# Side chains at an antibody interface with ribonuclease VapC

The target is ribonuclease VapC from Actinomycetes: MIVVDGSAAALLFGDADRDSRVLSARRILREDLDWAVPEHWRIEVMSVVRGLSLAGTLSPERAARVVAWLGRVTVLTLPTVPALVRVCELRANLSAYDAAYVAVAESHGLTLVTADARISRSGAARCQIRVIS

The starting antibody Fv, numbered sequentially along each of VH and VL, is: VH: QVQLVQSGAEVKKPGSSVKVSCKASGYTFTGPTYSWVRQAPGQGLEWMGRIINNYGVENYAQKFQGRVTITADKSTSTAYMELSSLRSEDTAVYYCARVEQKPVPDLYKEYWGQGTTVTVSS VL: QSVLTQPPSASGTPGQRVTISCSGSSSNIGAFGVNWYQQLPGTAPKLLIYDDDYRPRGVPDRFSGSKSGTSASLAISGLQSEDEADYYCAAWDVSRNAEVFGGGIKLTVL

Here is the predicted structure of the unmutated complex.
Amino acid sequence: MIVVDGSAAALLFGDADRDSRVLSARRILREDLDWAVPEHWRIEVMSVVRGLSLAGTLSPERAARVVAWLGRVTVLTLPTVPALVRVCELRANLSAYDAAYVAVAESHGLTLVTADARISRSGAARCQIRVIS
Amino acid sequence: QVQLVQSGAEVKKPGSSVKVSCKASGYTFTGPTYSWVRQAPGQGLEWMGRIINNYGVENYAQKFQGRVTITADKSTSTAYMELSSLRSEDTAVYYCARVEQKPVPDLYKEYWGQGTTVTVSS
Amino acid sequence: QSVLTQPPSASGTPGQRVTISCSGSSSNIGAFGVNWYQQLPGTAPKLLIYDDDYRPRGVPDRFSGSKSGTSASLAISGLQSEDEADYYCAAWDVSRNAEVFGGGIKLTVL
């Protein structure tokens, strides 16, 4: 079981010709199909999709496929209330949104998979982090 | 491989109700979507509604709103469709479909039951 | 009347490539993925294509899907006698908050 953030999940719908991490994400995210996510995960994926769409790096067709997939996909949703103290502790190093992924991964002994190397470089996490690069 | 087994054929009188079951057997993935689709004799496919089992979210076609209820029991991997106030035009084969989406997009599976014939006659 | 429009019939000969069309609107095909179903006489529908062009495991690669705007197509290459069936397109429709089907197309293999 792995924790997957919005940045990692959104790569599954990226263009491999424009982003070399797309192929890595497809490989890494298939190694463990049991995903656990915090409650805000689907909205986080949509926030990433919005950013990629506005930057012109994700087509409207691919964005629509992300929406359809989010509506169908089965993941274990982990409650964030037990994580709030830890999220607050991380406030100097991580946004609350990023810290929630770290906190749920820590409390469940899970690896966090992310496309955002800043989460790993912060040094604040007490879970294993796998950066898609 | 998952198989969907539906309950047997039913003959009903106008004004009554029918409840059709759809049981998933074999390996089952948690959090499926169940859809119900009917086909009147010699006609095309008509979508009735769905339940998204993980969230308890239900959608019904406007034509059936107020007459159809779709439920699912996670412990038995069984979905149910109940259609009330039956009319002769409700005579059809009723199919259930189960959609399973694993986290990666190409691991999409859709299973269909064998169909249940419901005949409404006076 | 079906929300999605399909011609009532099509025909082809063994080995031919045939294309089956489906027309919708901005509220369905223009916004959501298209699924394609094959129905043999007396059997349940079988999924051939989902989300416009994805093929499930076990479906032969001679079946392919495509979409342009509010129209979708199912192509069958190397047509075989067992491909004689009814074919349906389907998509989510946001204005109806429902799945919508085409009327079906009867493919005859001559």

Every structure and effect reported here comes from a model that predicts and rates the interface, not from measurement.

## VH CDR-H3 beside target Trp69

The first candidate carries VH Q101S. The original Gln101 rests against target Trp69, Arg72 and Val73, hydrogen bonds to Arg72, and pairs its backbone with that of Thr74. As long as Q101S is included, the binder is predicted to fall far short of the running best, here the starting design. The model finds no reliable binding arrangement, perhaps because serine is too short to span these partners.

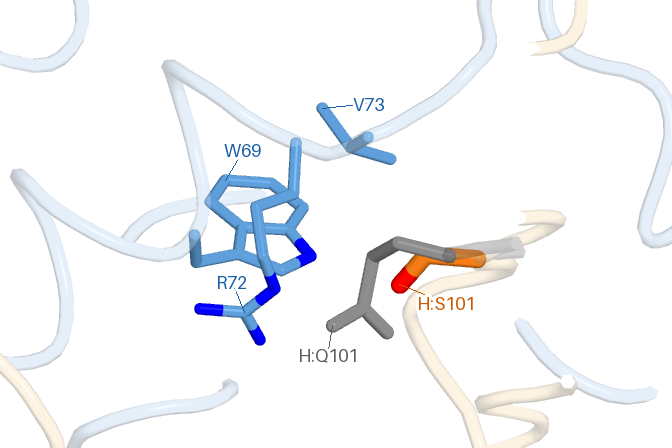
VH Q101S is shown with the old side chain in gray, the new one in orange, and target Trp69, Arg72 and Val73 in blue. Each close-up shows one of several predicted models, with close polar atoms joined by dashes; only those that persist from model to model count as bonds in the text.

VH Q101H replaces the same glutamine with histidine. Our calculations indicate that this strongly disfavors complex formation, and the binder's placement is uncertain. Histidine can form hydrogen bonds, but its rigid ring probably cannot reproduce glutamine's geometry.

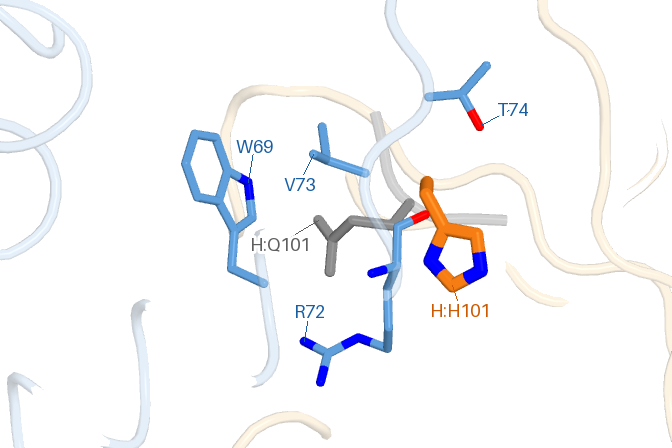
VH Q101H appears beside target Trp69, Arg72, Val73 and Thr74.

VH P103I changes a proline that nestles against target Leu33, Trp35 and Val73 while its backbone hydrogen bonds to Trp69. Scoring P103I suggests much poorer predicted binding. No dependable complex emerges. Isoleucine is also nonpolar, so the missing feature may be proline's compact ring, which restrains the backbone.

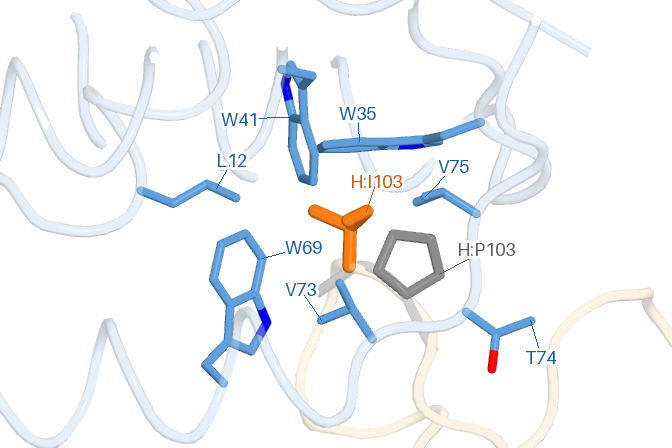
VH P103I is drawn among target residues including Trp35, Trp69 and Val73.

## VH CDR-H1 and CDR-H2

VH F29S removes a CDR-H1 phenylalanine that lies against target Thr74. Introducing F29S lowers the binder's predicted affinity. The new contacts cannot be assigned with confidence, but a small polar serine plausibly gives less support to both the interface and its own loop.

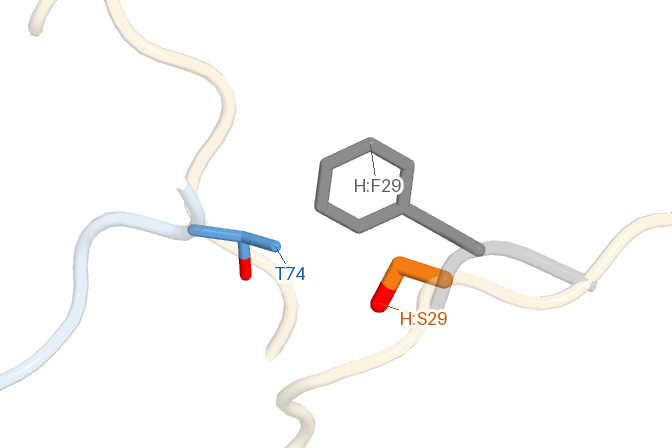
VH F29S is shown with target Thr74.

In CDR-H2, VH Y55D replaces a tyrosine that leans on target Arg42 and hydrogen bonds to it. With Y55D included, the binder is expected to track the running best closely. Aspartate could in principle pair with arginine, yet it makes no lasting target contact. The tyrosine's interactions therefore seem to contribute little. The substitution is not carried forward.

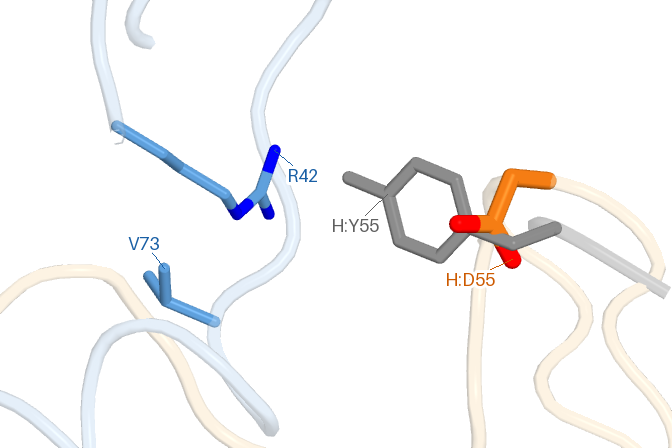
VH Y55D appears with target Arg42 and Val73.

## Along the VH CDR-H3 loop

VH P103M puts methionine in place of the proline beside target Leu33, Trp35 and Val73. Our calculations indicate that complex formation becomes far less favorable. The bound arrangement is unresolved, but a long, flexible side chain is probably a poor substitute for a small ring.

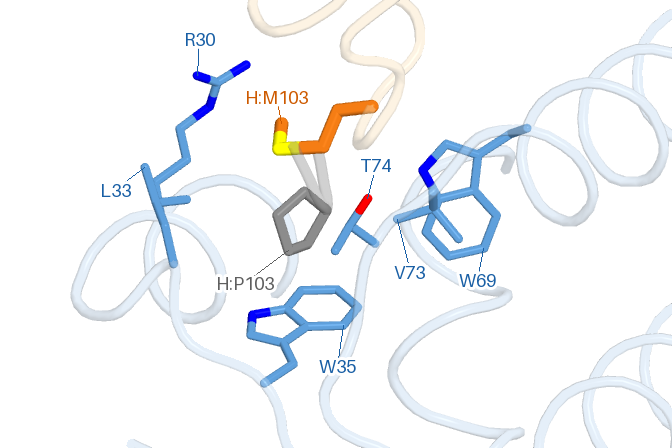
VH P103M is laid onto the earlier design's pose, near target Leu33, Trp35, Trp69 and Val73.

VH P105Y alters the loop's other proline, which touches target Leu12 and Phe13. Scoring this candidate suggests a large loss of predicted binding, with no trustworthy placement of the binder. Tyrosine may be too bulky for this nonpolar patch, and the loop may need proline to hold its turn.

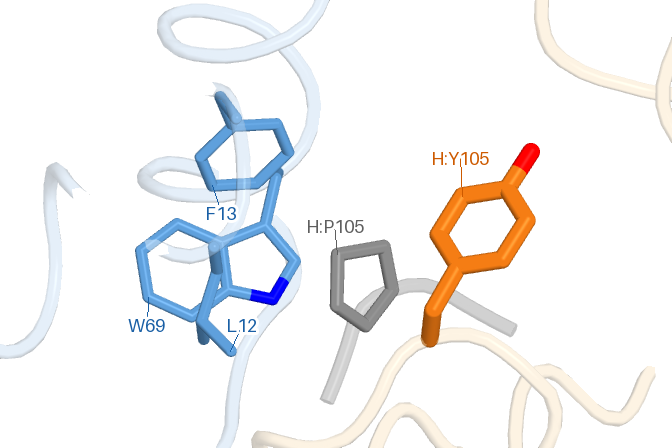
VH P105Y is shown with target Leu12, Phe13 and Trp69.

VH P103L offers leucine to the proline's partners, target Leu33, Trp35 and Val73. Introducing it sharply lowers predicted affinity and leaves the complex poorly defined. Isoleucine, methionine and leucine all fare badly here, which suggests that hydrophobicity cannot replace proline's shape and rigidity.

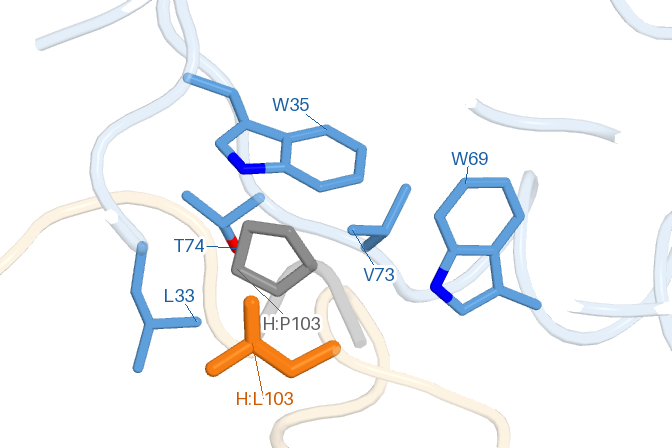
VH P103L is overlaid on the earlier design's pose, beside target Leu33, Trp35, Trp69 and Val73.

VH Y108L exchanges a tyrosine resting on target Arg72 for leucine. As long as Y108L is included, the binder is predicted to outbind the running best, so this candidate takes its place. Leu108 still lies against Arg72. Elsewhere, VH Leu107 loses contact with target Leu33, and VL Tyr54 loses its hydrogen bond to target Arg65. These contacts do not explain the gain, although leucine may fit more easily along the arginine's hydrocarbon stem.

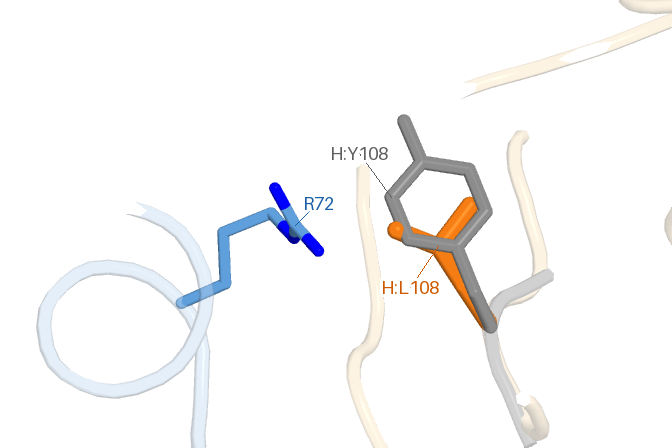
VH Y108L appears next to target Arg72.

With Y108L retained, VH K102W replaces a lysine that only grazes target Trp69 and Val73. Our calculations indicate that K102W strongly disfavors complex formation, and they yield no convincing arrangement. A bulky indole between VH Gln101 and Pro103 might disturb both neighbors. Light contact with the target does not guarantee room for a large residue.

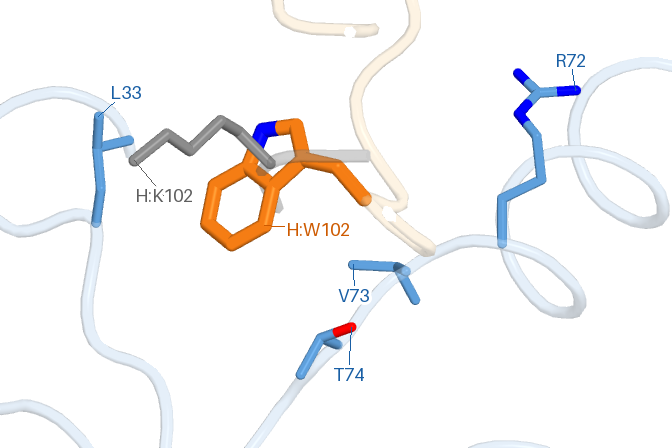
VH K102W is laid onto the earlier design's pose, with target Leu33, Arg72, Val73 and Thr74.

VH P105T substitutes threonine for the proline that, in the running best, meets target Trp69 as well as Leu12 and Phe13. Scoring P105T points to much weaker predicted binding, and the new contacts remain uncertain. Since threonine is small, bulk alone is unlikely to explain the losses at this position. Like tyrosine, it adds a hydroxyl and frees the backbone.

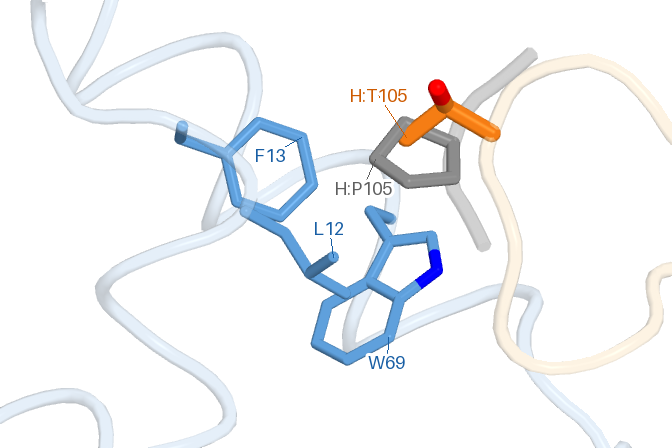
VH P105T is drawn with target Leu12, Phe13 and Trp69.

VH Q101L replaces the glutamine that touches target Trp69, Arg72 and Val73 and hydrogen bonds to Arg72. Introducing leucine greatly reduces computed affinity, and the model cannot place the binder reliably. Leucine has a similar size but no polar group. Taken with serine and histidine, it suggests that the site needs both glutamine's reach and its amide.

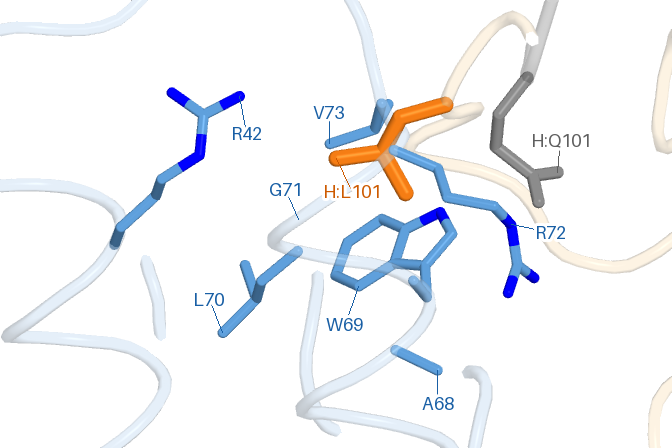
VH Q101L is overlaid on the earlier design's pose, among target residues including Trp69, Arg72 and Val73.

## VH CDR-H3 beside target Arg30

VH V104M changes a valine in contact with target Arg30 and Leu33. With V104M included, the binder is expected to outbind the running best by a wide margin. Met104 reaches target Leu12, Arg26, Leu29 and Arg30, and VH Leu107 regains its contact with target Leu33, although VL Asp52 loses a salt bridge to target Arg65. The longer, flexible side chain probably fills a space between leucines and arginine stems that valine cannot reach. V104M joins Y108L in the running best.

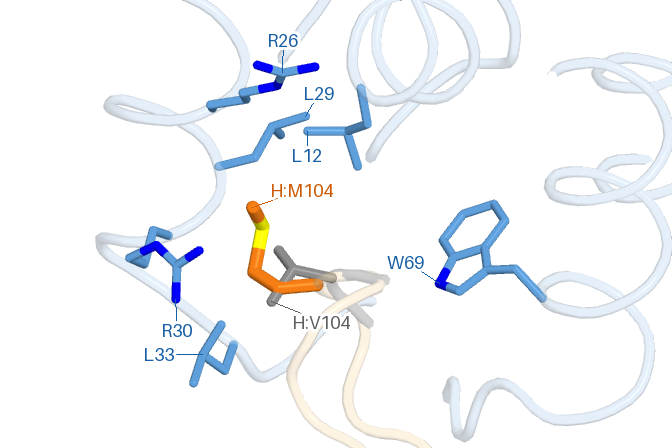
VH V104M is shown with target Leu12, Arg26, Leu29, Arg30, Leu33 and Trp69.

VH D106M replaces an aspartate that forms a salt bridge with target Arg30. Our calculations indicate that this heavily disfavors complex formation. Met106 merely brushes the arginine, so the likely cost is a charge pair lost with almost no packing in return.

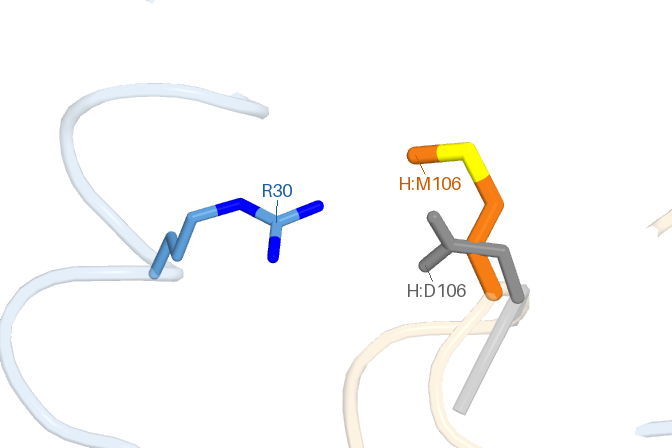
VH D106M appears beside target Arg30.

## VL CDR-L1 and the tip of VH CDR-H3

VL G33V adds a side chain where glycine makes no consistent target contact. Scoring G33V suggests better predicted binding. Val33 settles against the target helix at Ala64, Arg65 and Ala68, and neighboring VL Phe32 gains contacts with both alanines. Their small side chains plausibly leave a surface that nonpolar groups can approach closely. G33V is carried forward with the two VH substitutions.

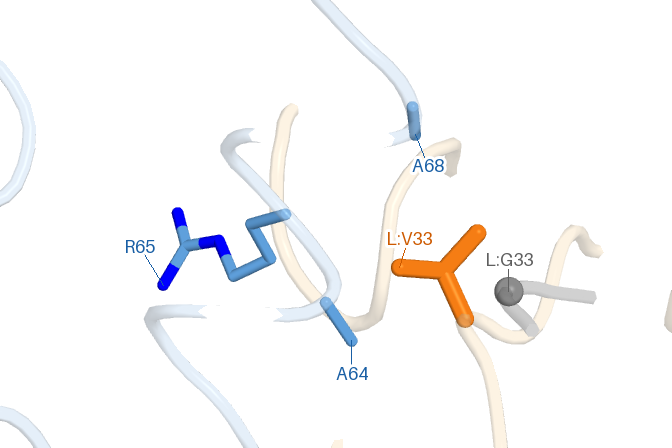
VL G33V is drawn with target Ala64, Arg65 and Ala68.

VH P105D puts aspartate in place of the proline against target Leu12, Phe13 and Trp69. Introducing P105D lowers predicted affinity steeply, and the running best stands. Asp105 holds no stable target contact, VH Gln101 loses its packing against target Trp69 and Val73, and VH Pro103 parts from target Leu33. New interactions do not compensate: VH Lys102 forms a salt bridge with target Asp34, while VH Met104 gains contact with target Leu33 and a backbone hydrogen bond to Arg30. A charge suits this nonpolar patch poorly, and the shifted contacts support the inference that proline positions the whole loop.

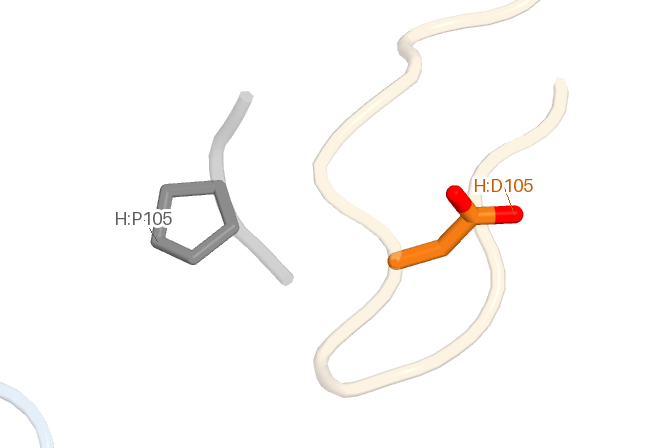
VH P105D is shown with the old binder laid onto the new pose and no target residue close enough to draw.

## The interface as a whole

The best design overall combines VH V104M, VH Y108L and VL G33V, and is predicted to bind far better than the start, with a confidently modelled interface. Its sequence is: VH: QVQLVQSGAEVKKPGSSVKVSCKASGYTFTGPTYSWVRQAPGQGLEWMGRIINNYGVENYAQKFQGRVTITADKSTSTAYMELSSLRSEDTAVYYCARVEQKPMPDLLKEYWGQGTTVTVSS VL: QSVLTQPPSASGTPGQRVTISCSGSSSNIGAFVVNWYQQLPGTAPKLLIYDDDYRPRGVPDRFSGSKSGTSASLAISGLQSEDEADYYCAAWDVSRNAEVFGGGIKLTVL

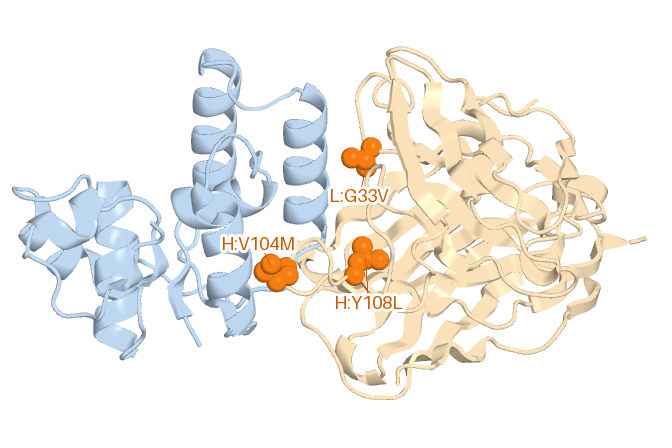
The whole final complex shows the target in pale blue, the binder in pale orange, and the side chains that differ from the start as orange spheres.

The predictions favor an interface carried by VH CDR-H3. They call for glutamine at 101 to hydrogen bond with target Arg72, prolines at 103 and 105 against the target's leucines and aromatic residues, and aspartate at 106 opposite target Arg30. Within that loop, they prefer long, flexible methionine to valine at 104, and leucine to tyrosine at 108.

Around this core, they favor a small nonpolar side chain, valine, at VL position 33 and phenylalanine over serine at VH position 29, while VH position 55 accepts tyrosine or aspartate. VL Asp51 and Asp53 pair with target Arg72 and Arg65 in the model, although no candidate tests their contribution. The predictions argue against replacing VH Gln101 or either CDR-H3 proline, placing tryptophan at VH position 102, or trading the charge at VH position 106 for a nonpolar side chain.